# An antibody Fv on the active-site face of thioredoxin

## The surface and the starting design

The target is bacterial thioredoxin, a small redox protein whose active site lies in the W32-C33-G34-P35-C36 stretch. The starting binder covers the ground around it. An exposed tryptophan, W32, sits beside acidic E31. Another loop carries V61 and D62, with P65 in the helix that follows. A third loop, I73 to I76, offers a mostly greasy edge, and R37 supplies positive charge from a helix.

Target: MGNFATDVTDAAFESNVLGSDKPVLVDFWAEWCGPCRMIAPSVEAVAEEFKGRASFYKMNVDENPVVPDKFGIRGIPTLILFKGGVEQERIVGAVSREAIAKVVGKYAGTAEAAA

The binder is an antibody Fv, numbered sequentially along each chain.

Starting design: VH: EVQLQESGPSLVKPSQTLSLTCSVTGDSAGRRAWSWIRKFPGNKLEYMGYIDVFDNTDYHPSLKSRISITRDTSKNQHYLQLSSVTTEDTATYYCANKSLDYWGEGTLVTVSA VL: DIVLTQSPATLSVTPGDSVSLSCRASQSLGKELHWYQQKSHESPRLLIKYANKLLSGIPSRFSGSGSGTDFTLSINSVETEDFGMYFCQQALTNLGTFGGGTKLEIK

Predicted starting complex, target first:
């Protein structure tokens, strides 16, 4: 496991996510969430694939209640793609690496899948 | 550091509703997923249920008809109600976070006529 | 229903002994198994997550191993403060079930 997707808090969310000049994917998770743990390697792999073109963060909803409430998060995992300070797209539930990469690619340009 | 404290009656009569409060303090006393666990005489542990950060609940199948877990975030409290108790509900009741790394001190509740 | 069977029910040892406590699951858990210690008149204390991840602050004489259906908690050179109950808990489901416990007591 690398650390291309890094933690973000309620306090840092405005500057790091909404203030970014890049597309930002935020992975909303909690330790008690089995499906969240299952997709974590896929999020990390996509974060490495899009390094420099998109930013990736993880937000623990047990420790950071403000942002999840603001964006109406009703279940986890939830992945939200932000660009220009605005939510563009979200994925609710466990999904494949390919599905995550397709969403990110729409906003950061397509990363060529290694064949 | 999160700290949890159970409060409520230590003696409840059969057929009544057991009502317990968990008070949460510390750095992360905000909205979390919270659980209730009980330990029966004889050292058997039972995960009773939880309320998650989104107010979704999930309950042990044997308790679904009698259990309610709720919360009041403004008071940093969450609650257990167990209706129609019998002597088989005599146990030590613990509140904890969903991941069970923070536990309250536990409160013994005896159900007796 | 996932059933966890802990053995032995009671283990009597002398301080300094090394011991292993068994937890067997009725179906594969992968590594979704946690271990707890509960001393008399105390709340349970989480020792090990995910079969082998020792929590910060837990003495290094504790270790966990196993995956699938067979899990072991090992205590190398038991100390007097280690006596008490030990429980395993499956973390595969949201309402993770507990084993019946092993009592570690002084011989």
């Amino acid at each position: 496991m690398g650390n291309f997707a890094t933690d973000v808090t309620d306090a840092a969310f405005e500057s790091n996510v909404l203030g970014s000049d890049k597309p930002v994917l935020v992975d909303f998770w909690a330790e008690w969430c089995g499906p969240c743990r299952m997709i974590a390697p896929s999020v990390e792999a996509v974060a490495e694939e899009f390094k420099g073109r998109a930013s990736f963060y993880k937000m623990n909803v047990d420790e950071n209640p403000v942002v999840p409430d603001k964006f109406g998060i009703r279940g986890i995992p939830t992945l939200i793609l932000f660009k220009g300070g605005v939510e563009q797209e979200r994925i609710v539930g466990a999904v494949s690496r390919e599905a995550i990469a397709k969403v990110v690619g729409k906003y950061a340009g397509t990363a060529e899948a290694a064949a | 550091e999160v700290q949890l404290q159970e409060s409520g009656p230590s003696l409840v009569k059969p057929s009544q509703t057991l009502s317990l409060t968990c008070s949460v303090t510390g750095d992360s006393a905000g909205r979390r997923a919270w659980s209730w666990i009980r330990k029966f005489p004889g050292n058997k542990l039972e995960y009773m249920g939880y309320i998650d950060v989104f107010d979704n609940t999930d309950y042990h199948p044997s308790l679904k008809s009698r259990i309610s877990i709720t919360r009041d975030t403004s008071k940093n409290q969450h609650y257990l109600q167990l209706s129609s108790v019998t002597t088989e509900d005599t146990a030590t009741y613990y509140c904890a976070n969903k991941s069970l790394d923070y536990w309250g001190e536990g409160t013994l509740v005896t159900v007796s006529a | 229903d996932i059933v966890l069977t802990q053995s032995p029910a009671t283990l009597s040892v002398t301080p300094g002994d090394s011991v292993s406590l068994s937890c067997r699951a009725s179906q594969s858990l992968g590594k979704e198994l946690h271990w707890y210690q509960q001393k008399s008149h105390e709340s349970p204390r989480l020792l090990i997550k995910y079969a082998n991840k020792l929590l910060s602050g837990i003495p290094s004489r504790f270790s966990g191993s196993g995956s699938g259906t067979d899990f072991t908690l090992s205590i190398n050179s038991v100390e007097t403060e280690d006596f008490g109950m030990y429980f395993c808990q499956q973390a595969l489901t949201n309402l993770g079930t507990f084993g019946g416990g092993t009592k570690l007591e002084i011989k």

The heavy chain does most of the covering. In CDR-H1, R31 packs against P65, R32 against D62 and A33 against W32, with A33's backbone also hydrogen-bonding to D62. In CDR-H2, D52 lies on W32, V53 on V61, and F54 on I73, R74, G75 and I76, while the N56 side chain hydrogen-bonds to the backbone of R74. K98 in CDR-H3 also rests on W32. The light chain adds charge: E32 pairs with R37, K49 pairs with E31, and Y50 packs on and hydrogen-bonds to R37.

Structures and binding outcomes alike are computed from predicted complexes, not measured at the bench.

## Trial 1: light-chain A91S

Light-chain A91 sits in CDR-L3, only grazing target R37. The mutation swaps a methyl group for a small hydroxyl. Computed binding goes up, and A91S enters the working design. S91 itself still only grazes R37. Elsewhere, the heavy-chain K98 side chain gains a hydrogen bond to the backbone of W32, while the A33 backbone loses its bond to D62. A polar side chain may suit the neighborhood of a charged arginine better, but these contacts don't settle the matter.

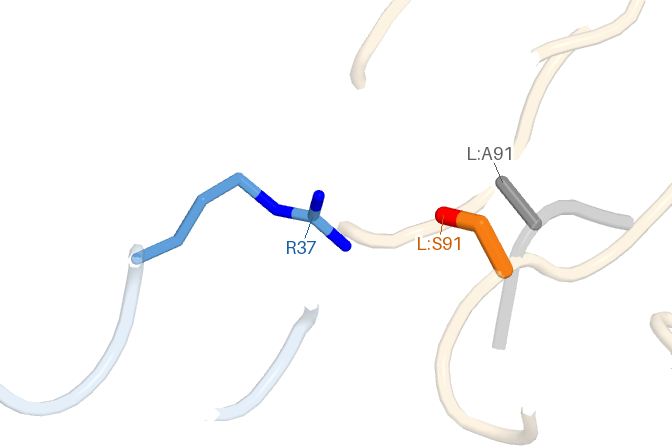
Light-chain A91S beside target R37, with the old side chain in gray, the new one in orange and the target in blue. Each close-up shows one of several predicted models, with close polar atoms joined by dashes; only those that persist from model to model count as bonds in the text.

## Trial 2: heavy-chain R32F + D52L

Two heavy-chain mutations come together here. R32 in CDR-H1 packs on target D62, and D52 in CDR-H2 packs on W32; both charged residues become hydrophobic. The double mutant is far less likely to bind, by the model, and the working design is unchanged. The prediction no longer settles on a reliable placement, so there are no new contacts to read. Losing a positive charge near acidic D62 may contribute, but the pair can't be separated.

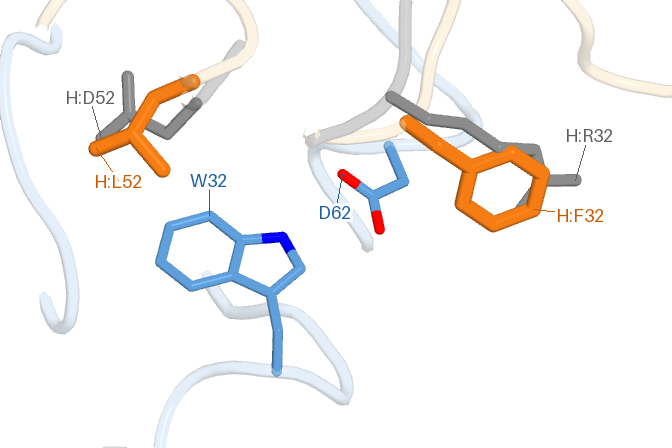
Heavy-chain R32F and D52L near target W32 and D62, with the variant laid onto the earlier design's pose.

## Trial 3: heavy-chain F54L

F54, in CDR-H2, now reaches V61 as well as I73, R74, G75 and I76. Leucine keeps the hydrophobic character but gives up the aromatic ring. By the model, binding becomes far less likely, and F54 stays. The binder shifts on the target, leaving L54 against P68 instead. Heavy-chain Y50 picks up W32, and N56 packs on R74 and hydrogen-bonds to the backbone of I73, but the K98 bond to W32 disappears. Leucine is probably too small and too unlike a flat ring to hold the original patch.

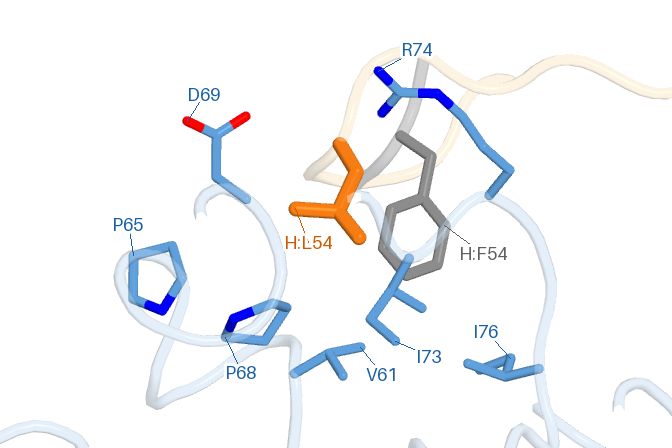
Heavy-chain F54L among target V61, P65, P68, D69, I73, R74 and I76.

## Trial 4: heavy-chain A29V

A29 lies in CDR-H1, at the fringe of target D62 and E63. Valine adds bulk without polarity. Computed binding goes down, a plain loss rather than a large one, so A29 is retained. V29 has no lasting contact with the target, and heavy-chain V53 no longer packs on D62. Extra hydrophobic bulk beside two acidic residues may simply have nothing to pair with.

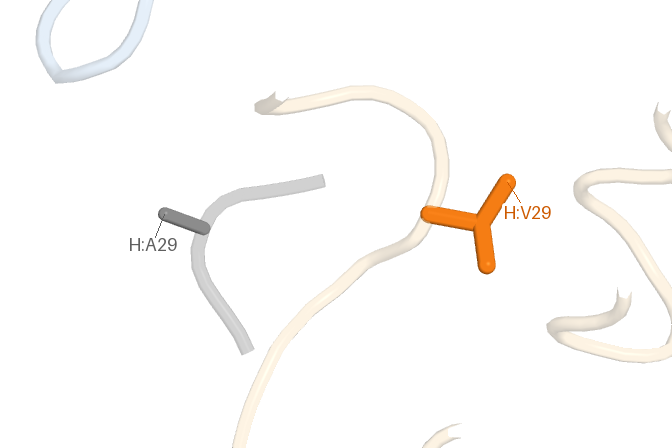
Heavy-chain A29V, with the old binder laid onto the new pose and no target residue close enough to be drawn.

## Trial 5: light-chain E32D

In CDR-L1, light-chain E32 forms a salt bridge with target R37. Aspartate carries the same negative charge on a side chain one carbon shorter. Computed binding drops sharply, and glutamate remains in the working design. No dependable pose emerges, so the fate of the salt bridge is unknown. The shorter reach may leave less margin in this particular design, though the retained charge makes so large a drop hard to explain.

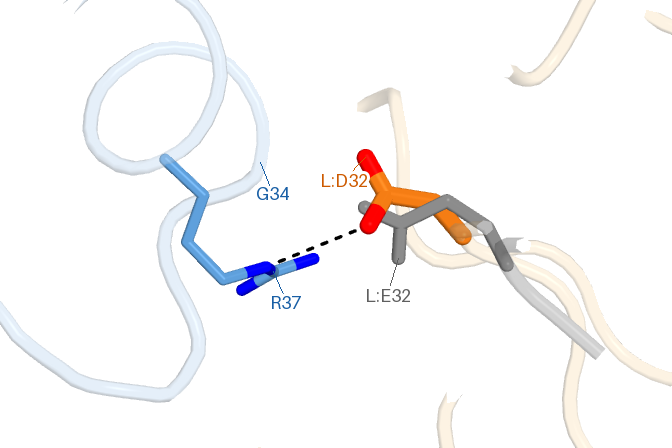
Light-chain E32D near target G34 and R37.

## Trial 6: heavy-chain F54I

The same CDR-H2 phenylalanine, resting on V61 and the I73 to I76 loop, becomes isoleucine: still hydrophobic, but branched and without a ring. The variant is much less likely to bind, by the model, so F54 is kept. The complex is not placed with any confidence, and I54 can't be assigned contacts. As with leucine, the likely shortfall is the size and flat face of the aromatic ring.

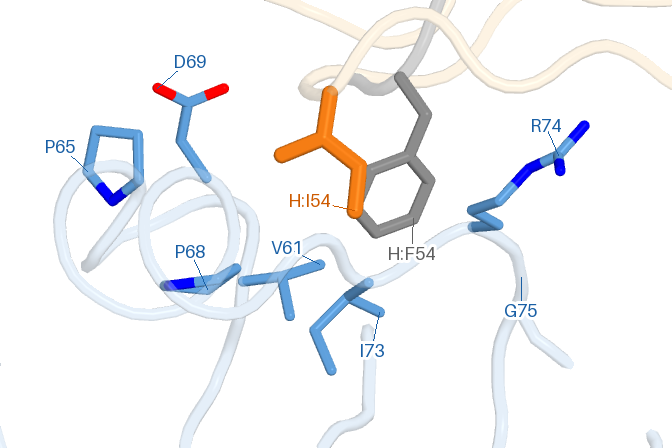
Heavy-chain F54I among target V61, P65, P68, D69, I73, R74 and G75.

## Trial 7: heavy-chain F54D

Here F54 gives way to aspartate, which replaces the ring on V61, I73, R74, G75 and I76 with a small negative charge. Computed binding goes down by a large margin; the working design keeps its phenylalanine. The binder adopts a different pose, and D54 finds no stable partner on the target. Although R74 is nearby, a charged side chain is probably a poor substitute on a patch that also includes V61, I73 and I76.

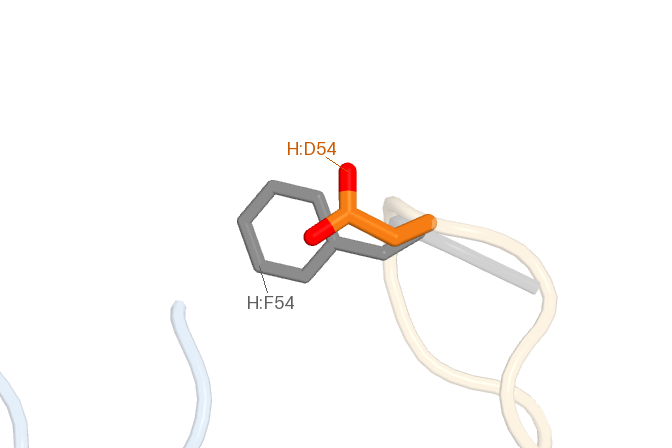
Heavy-chain F54D, with the old binder laid onto the new pose and no target residue close enough to be drawn.

## Trial 8: heavy-chain S99T

S99, in CDR-H3, skims target E31 and W32. Threonine keeps the hydroxyl and adds a methyl group. Computed binding is essentially level, and the working design retains serine. T99 does pack more fully on E31 and W32, and heavy-chain R31 regains P65, but light-chain Y50 stops packing on R37. The added contacts may be offset by that loss.

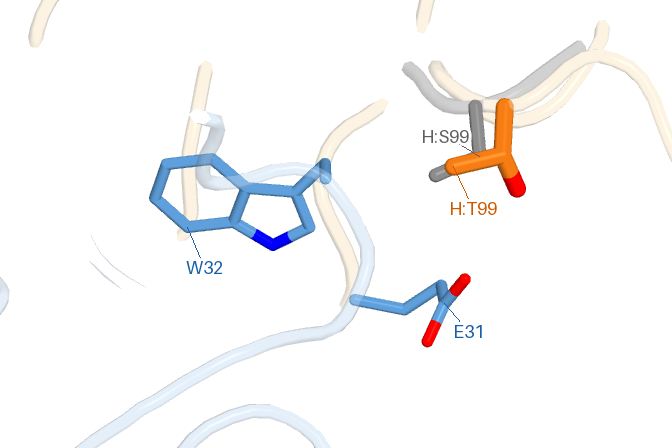
Heavy-chain S99T beside target E31 and W32.

## Trial 9: light-chain K53T + G96L

This pair changes two light-chain positions without lasting target contacts: K53 in CDR-L2 and G96 in CDR-L3. One mutation removes a positive charge; the other adds a hydrophobic side chain. The result is far more likely to bind, by the model, and both mutations join the working design. Neither new residue touches the target steadily. Instead, light-chain S91 gains a hydrogen bond to R37 and heavy-chain R31 packs on P65, while K98 loses its bond to the W32 backbone. The benefit may be indirect, through the shape of the binding loops, but the share owed to each mutation is unknown.

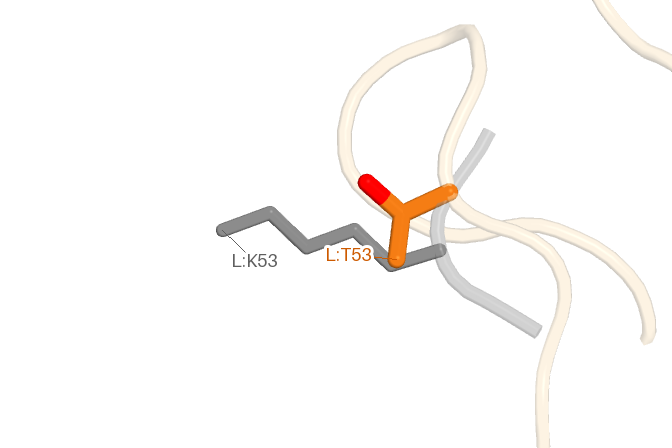
Light-chain K53T, with no target residue close enough to be drawn.

## Trial 10: heavy-chain V53N

V53 sits in CDR-H2 and packs on target D62. Asparagine is similar in size but can hydrogen-bond. Computed binding goes up, and N53 is carried forward. The new side chain hydrogen-bonds to both W32 and D62, although heavy-chain R31 lets go of P65. A polar amide plausibly suits acidic D62 better than a hydrophobic valine does.

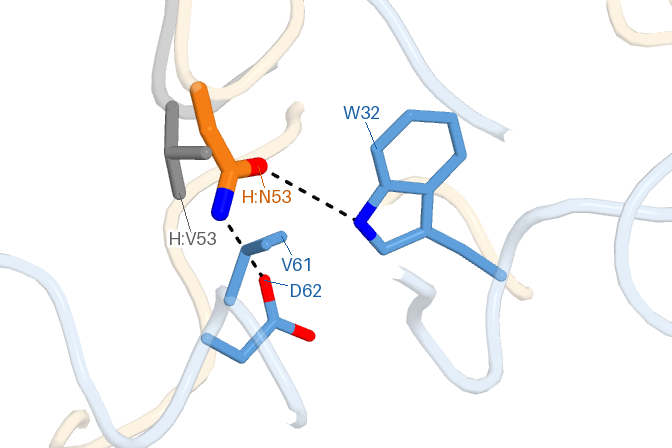
Heavy-chain V53N near target W32, V61 and D62.

## Trial 11: heavy-chain R32I

In the working design, heavy-chain R32 packs on target P65. Isoleucine removes its positive charge and much of its length. By the model, the variant is far less likely to bind, and R32 stays. I32 packs on D62 instead, and N53 loses its hydrogen bond to W32. A neutral, hydrophobic side chain against an acidic residue is a likely mismatch.

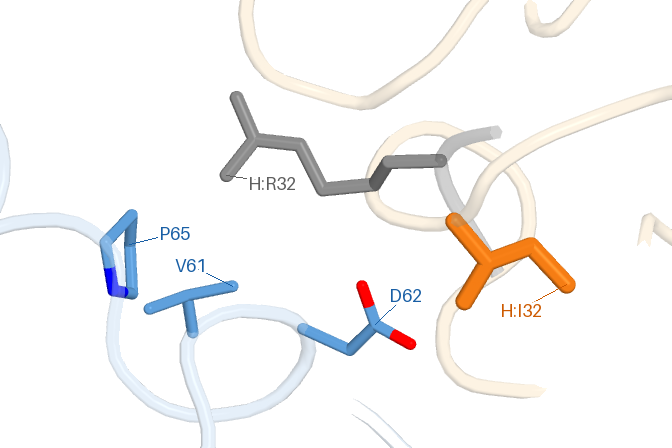
Heavy-chain R32I near target V61, D62 and P65.

## Trial 12: heavy-chain N53P + S99T

Two heavy-chain loops change at once. N53 hydrogen-bonds to W32 and D62, while S99 skims E31 and W32. Proline gives up the amide, and threonine adds a methyl group. Computed binding holds about steady, and neither mutation is adopted. P53 packs on W32, T99 packs on E31 and W32, and the R32 side chain gains a hydrogen bond to the backbone of D62. Packing on the tryptophan may make up for the lost polar contacts, though the pair hides any opposing effects.

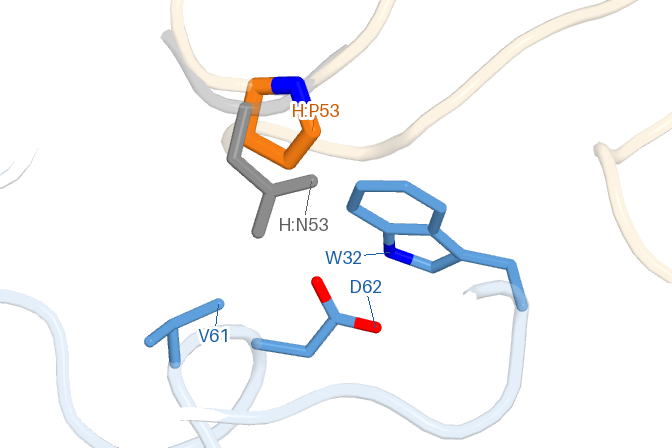
Heavy-chain N53P near target W32, V61 and D62.

## Trial 13: heavy-chain G30L + F54Y

G30, in CDR-H1, lies at the edge of target D62 and E63; F54 covers V61 and the I73 to I76 loop. Leucine adds hydrophobic bulk at the first position, and tyrosine adds a hydroxyl to the ring at the second. Computed binding falls steeply, so both original residues remain. L30 finds no lasting contact. Y54 still packs on I73, R74 and G75 but misses V61 and I76, and N53 loses its bond to W32. The hydroxyl may fit poorly on a largely hydrophobic patch, but G30L could equally be to blame.

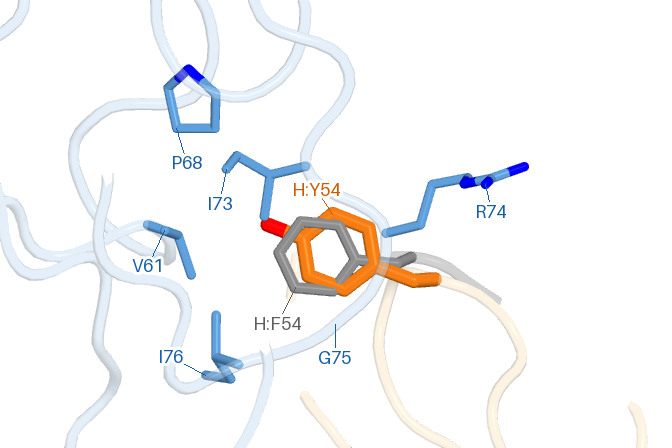
Heavy-chain F54Y among target V61, P68, I73, R74, G75 and I76.

## Trial 14: light-chain E32W + Y50R

Both mutations fall on the light-chain grip around target R37. E32 forms a salt bridge with it, and Y50 packs on it and hydrogen-bonds to it. The new residues are a tryptophan and an arginine. The model rates this pair far less likely to bind, and the working design stands. Light-chain W32 packs on R37, R50 forms a salt bridge with E31, and N94 hydrogen-bonds to the backbone of G34. Even with those gains, R37 has lost its acidic partner and faces a new positive charge nearby, a plausible reason for the drop.

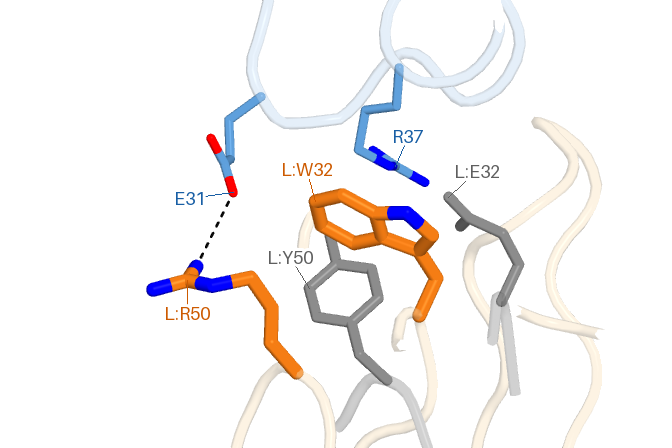
Light-chain E32W and Y50R near target E31 and R37.

## Trial 15: heavy-chain S99T

S99T is tried alone again, now alongside N53 and the newer light-chain residues. S99 still only skims target E31 and W32. Computed binding shows no real change, and serine is kept. T99 packs on both residues, as before. One extra methyl group probably adds too little contact to matter.

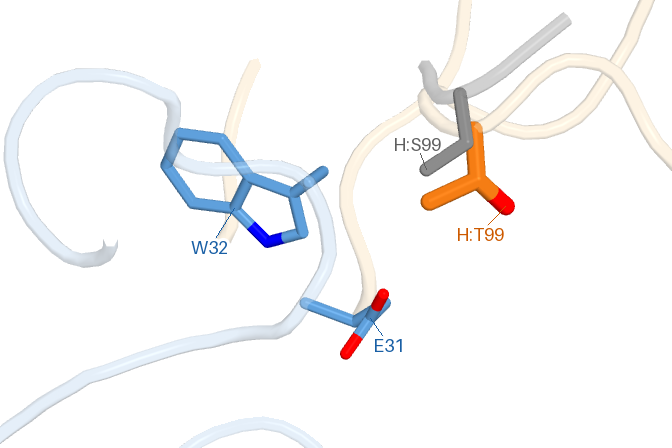
Heavy-chain S99T beside target E31 and W32 in the updated design.

## Trial 16: heavy-chain F54Y + S99G

Tyrosine replaces F54 on its patch of V61, I73, R74, G75 and I76, while glycine removes the S99 side chain near E31 and W32. The double mutant is far less likely to bind, by the model, and is set aside. Y54 keeps most of the patch but loses I76, G99 only grazes W32, and N53 again loses its bond to W32. An added polar hydroxyl may sit badly here, yet the loss can't be pinned on either mutation.

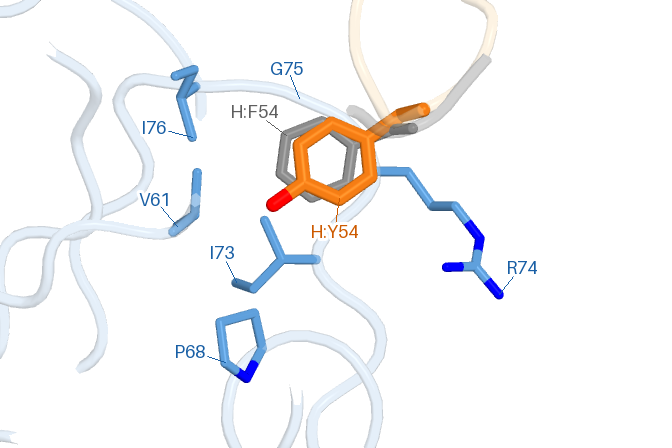
Heavy-chain F54Y among target V61, P68, I73, R74, G75 and I76, in the variant that also carries S99G.

## Trial 17: light-chain E32D

This mutation returns in the updated design, where light-chain E32 still pairs with target R37. Computed binding stays about level this time, and glutamate is retained. D32 keeps the salt bridge, while Y50 trades its hydrogen bond to R37 for packing and a hydrogen bond on E31. The preserved negative charge probably matters most; the contacts don't show why the earlier design fared so differently.

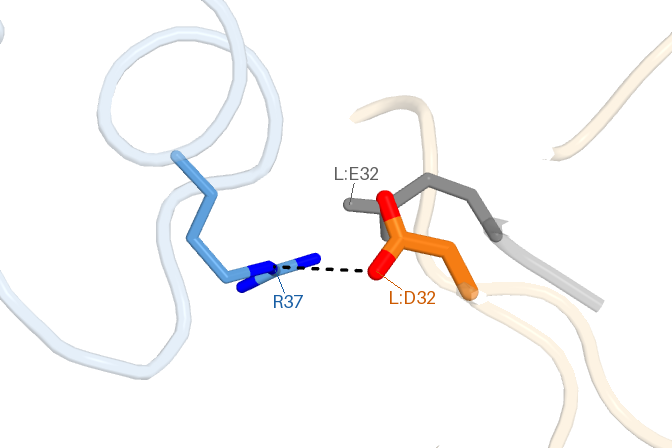
Light-chain E32D beside target R37 in the updated design.

## The final design

The best design carries light-chain A91S, K53T and G96L plus heavy-chain V53N. By the model, it is far more likely to bind than the starting design, and its predicted interface is confident.

Final design: VH: EVQLQESGPSLVKPSQTLSLTCSVTGDSAGRRAWSWIRKFPGNKLEYMGYIDNFDNTDYHPSLKSRISITRDTSKNQHYLQLSSVTTEDTATYYCANKSLDYWGEGTLVTVSA VL: DIVLTQSPATLSVTPGDSVSLSCRASQSLGKELHWYQQKSHESPRLLIKYANTLLSGIPSRFSGSGSGTDFTLSINSVETEDFGMYFCQQSLTNLLTFGGGTKLEIK

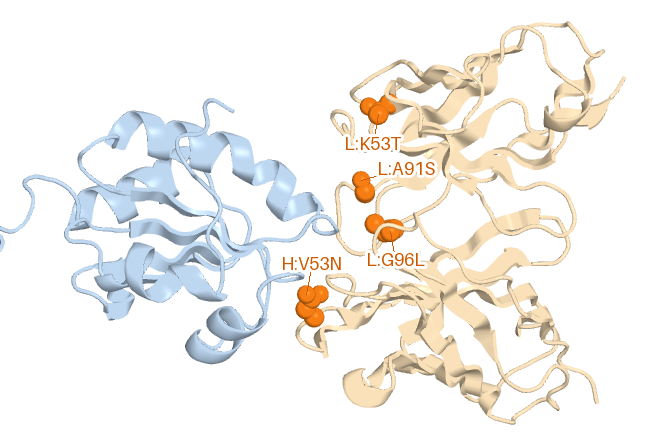
The whole final complex, with the target in pale blue, the binder in pale orange and the side chains that differ from the start as orange spheres.

## What this target wants from a binder

The predictions favor a large aromatic side chain at heavy-chain 54, over V61 and the I73 to I76 loop. Leucine, isoleucine and aspartate each cost a great deal there. Tyrosine appears only in losing pairs, so phenylalanine is the safer choice, not a proven necessity.

Near D62 and P65, they favor keeping arginine at heavy-chain 32: isoleucine fails alone, and phenylalanine fails alongside D52L. Asparagine at heavy-chain 53 improves on valine by reaching W32 and D62; proline is also tolerated when paired with S99T. Added hydrophobic bulk at the CDR-H1 fringe is best avoided, clearly at A29 and less certainly at G30.

R37 calls for an acidic residue at light-chain 32. Glutamate is the steadier choice, since aspartate fails in one design and holds in another. Keeping Y50 beside it is prudent, though Y50R was tried only with E32W. Serine at light-chain 91 helps, and in the final design it hydrogen-bonds to R37.

Heavy-chain 99 accepts serine or threonine with little predicted difference. A33, D52, N56 and K98 complete the heavy-chain contacts, but none has been tested alone. Finally, the K53T and G96L pair shows that residues away from the target can matter greatly in the predictions, even when the contacts don't reveal how.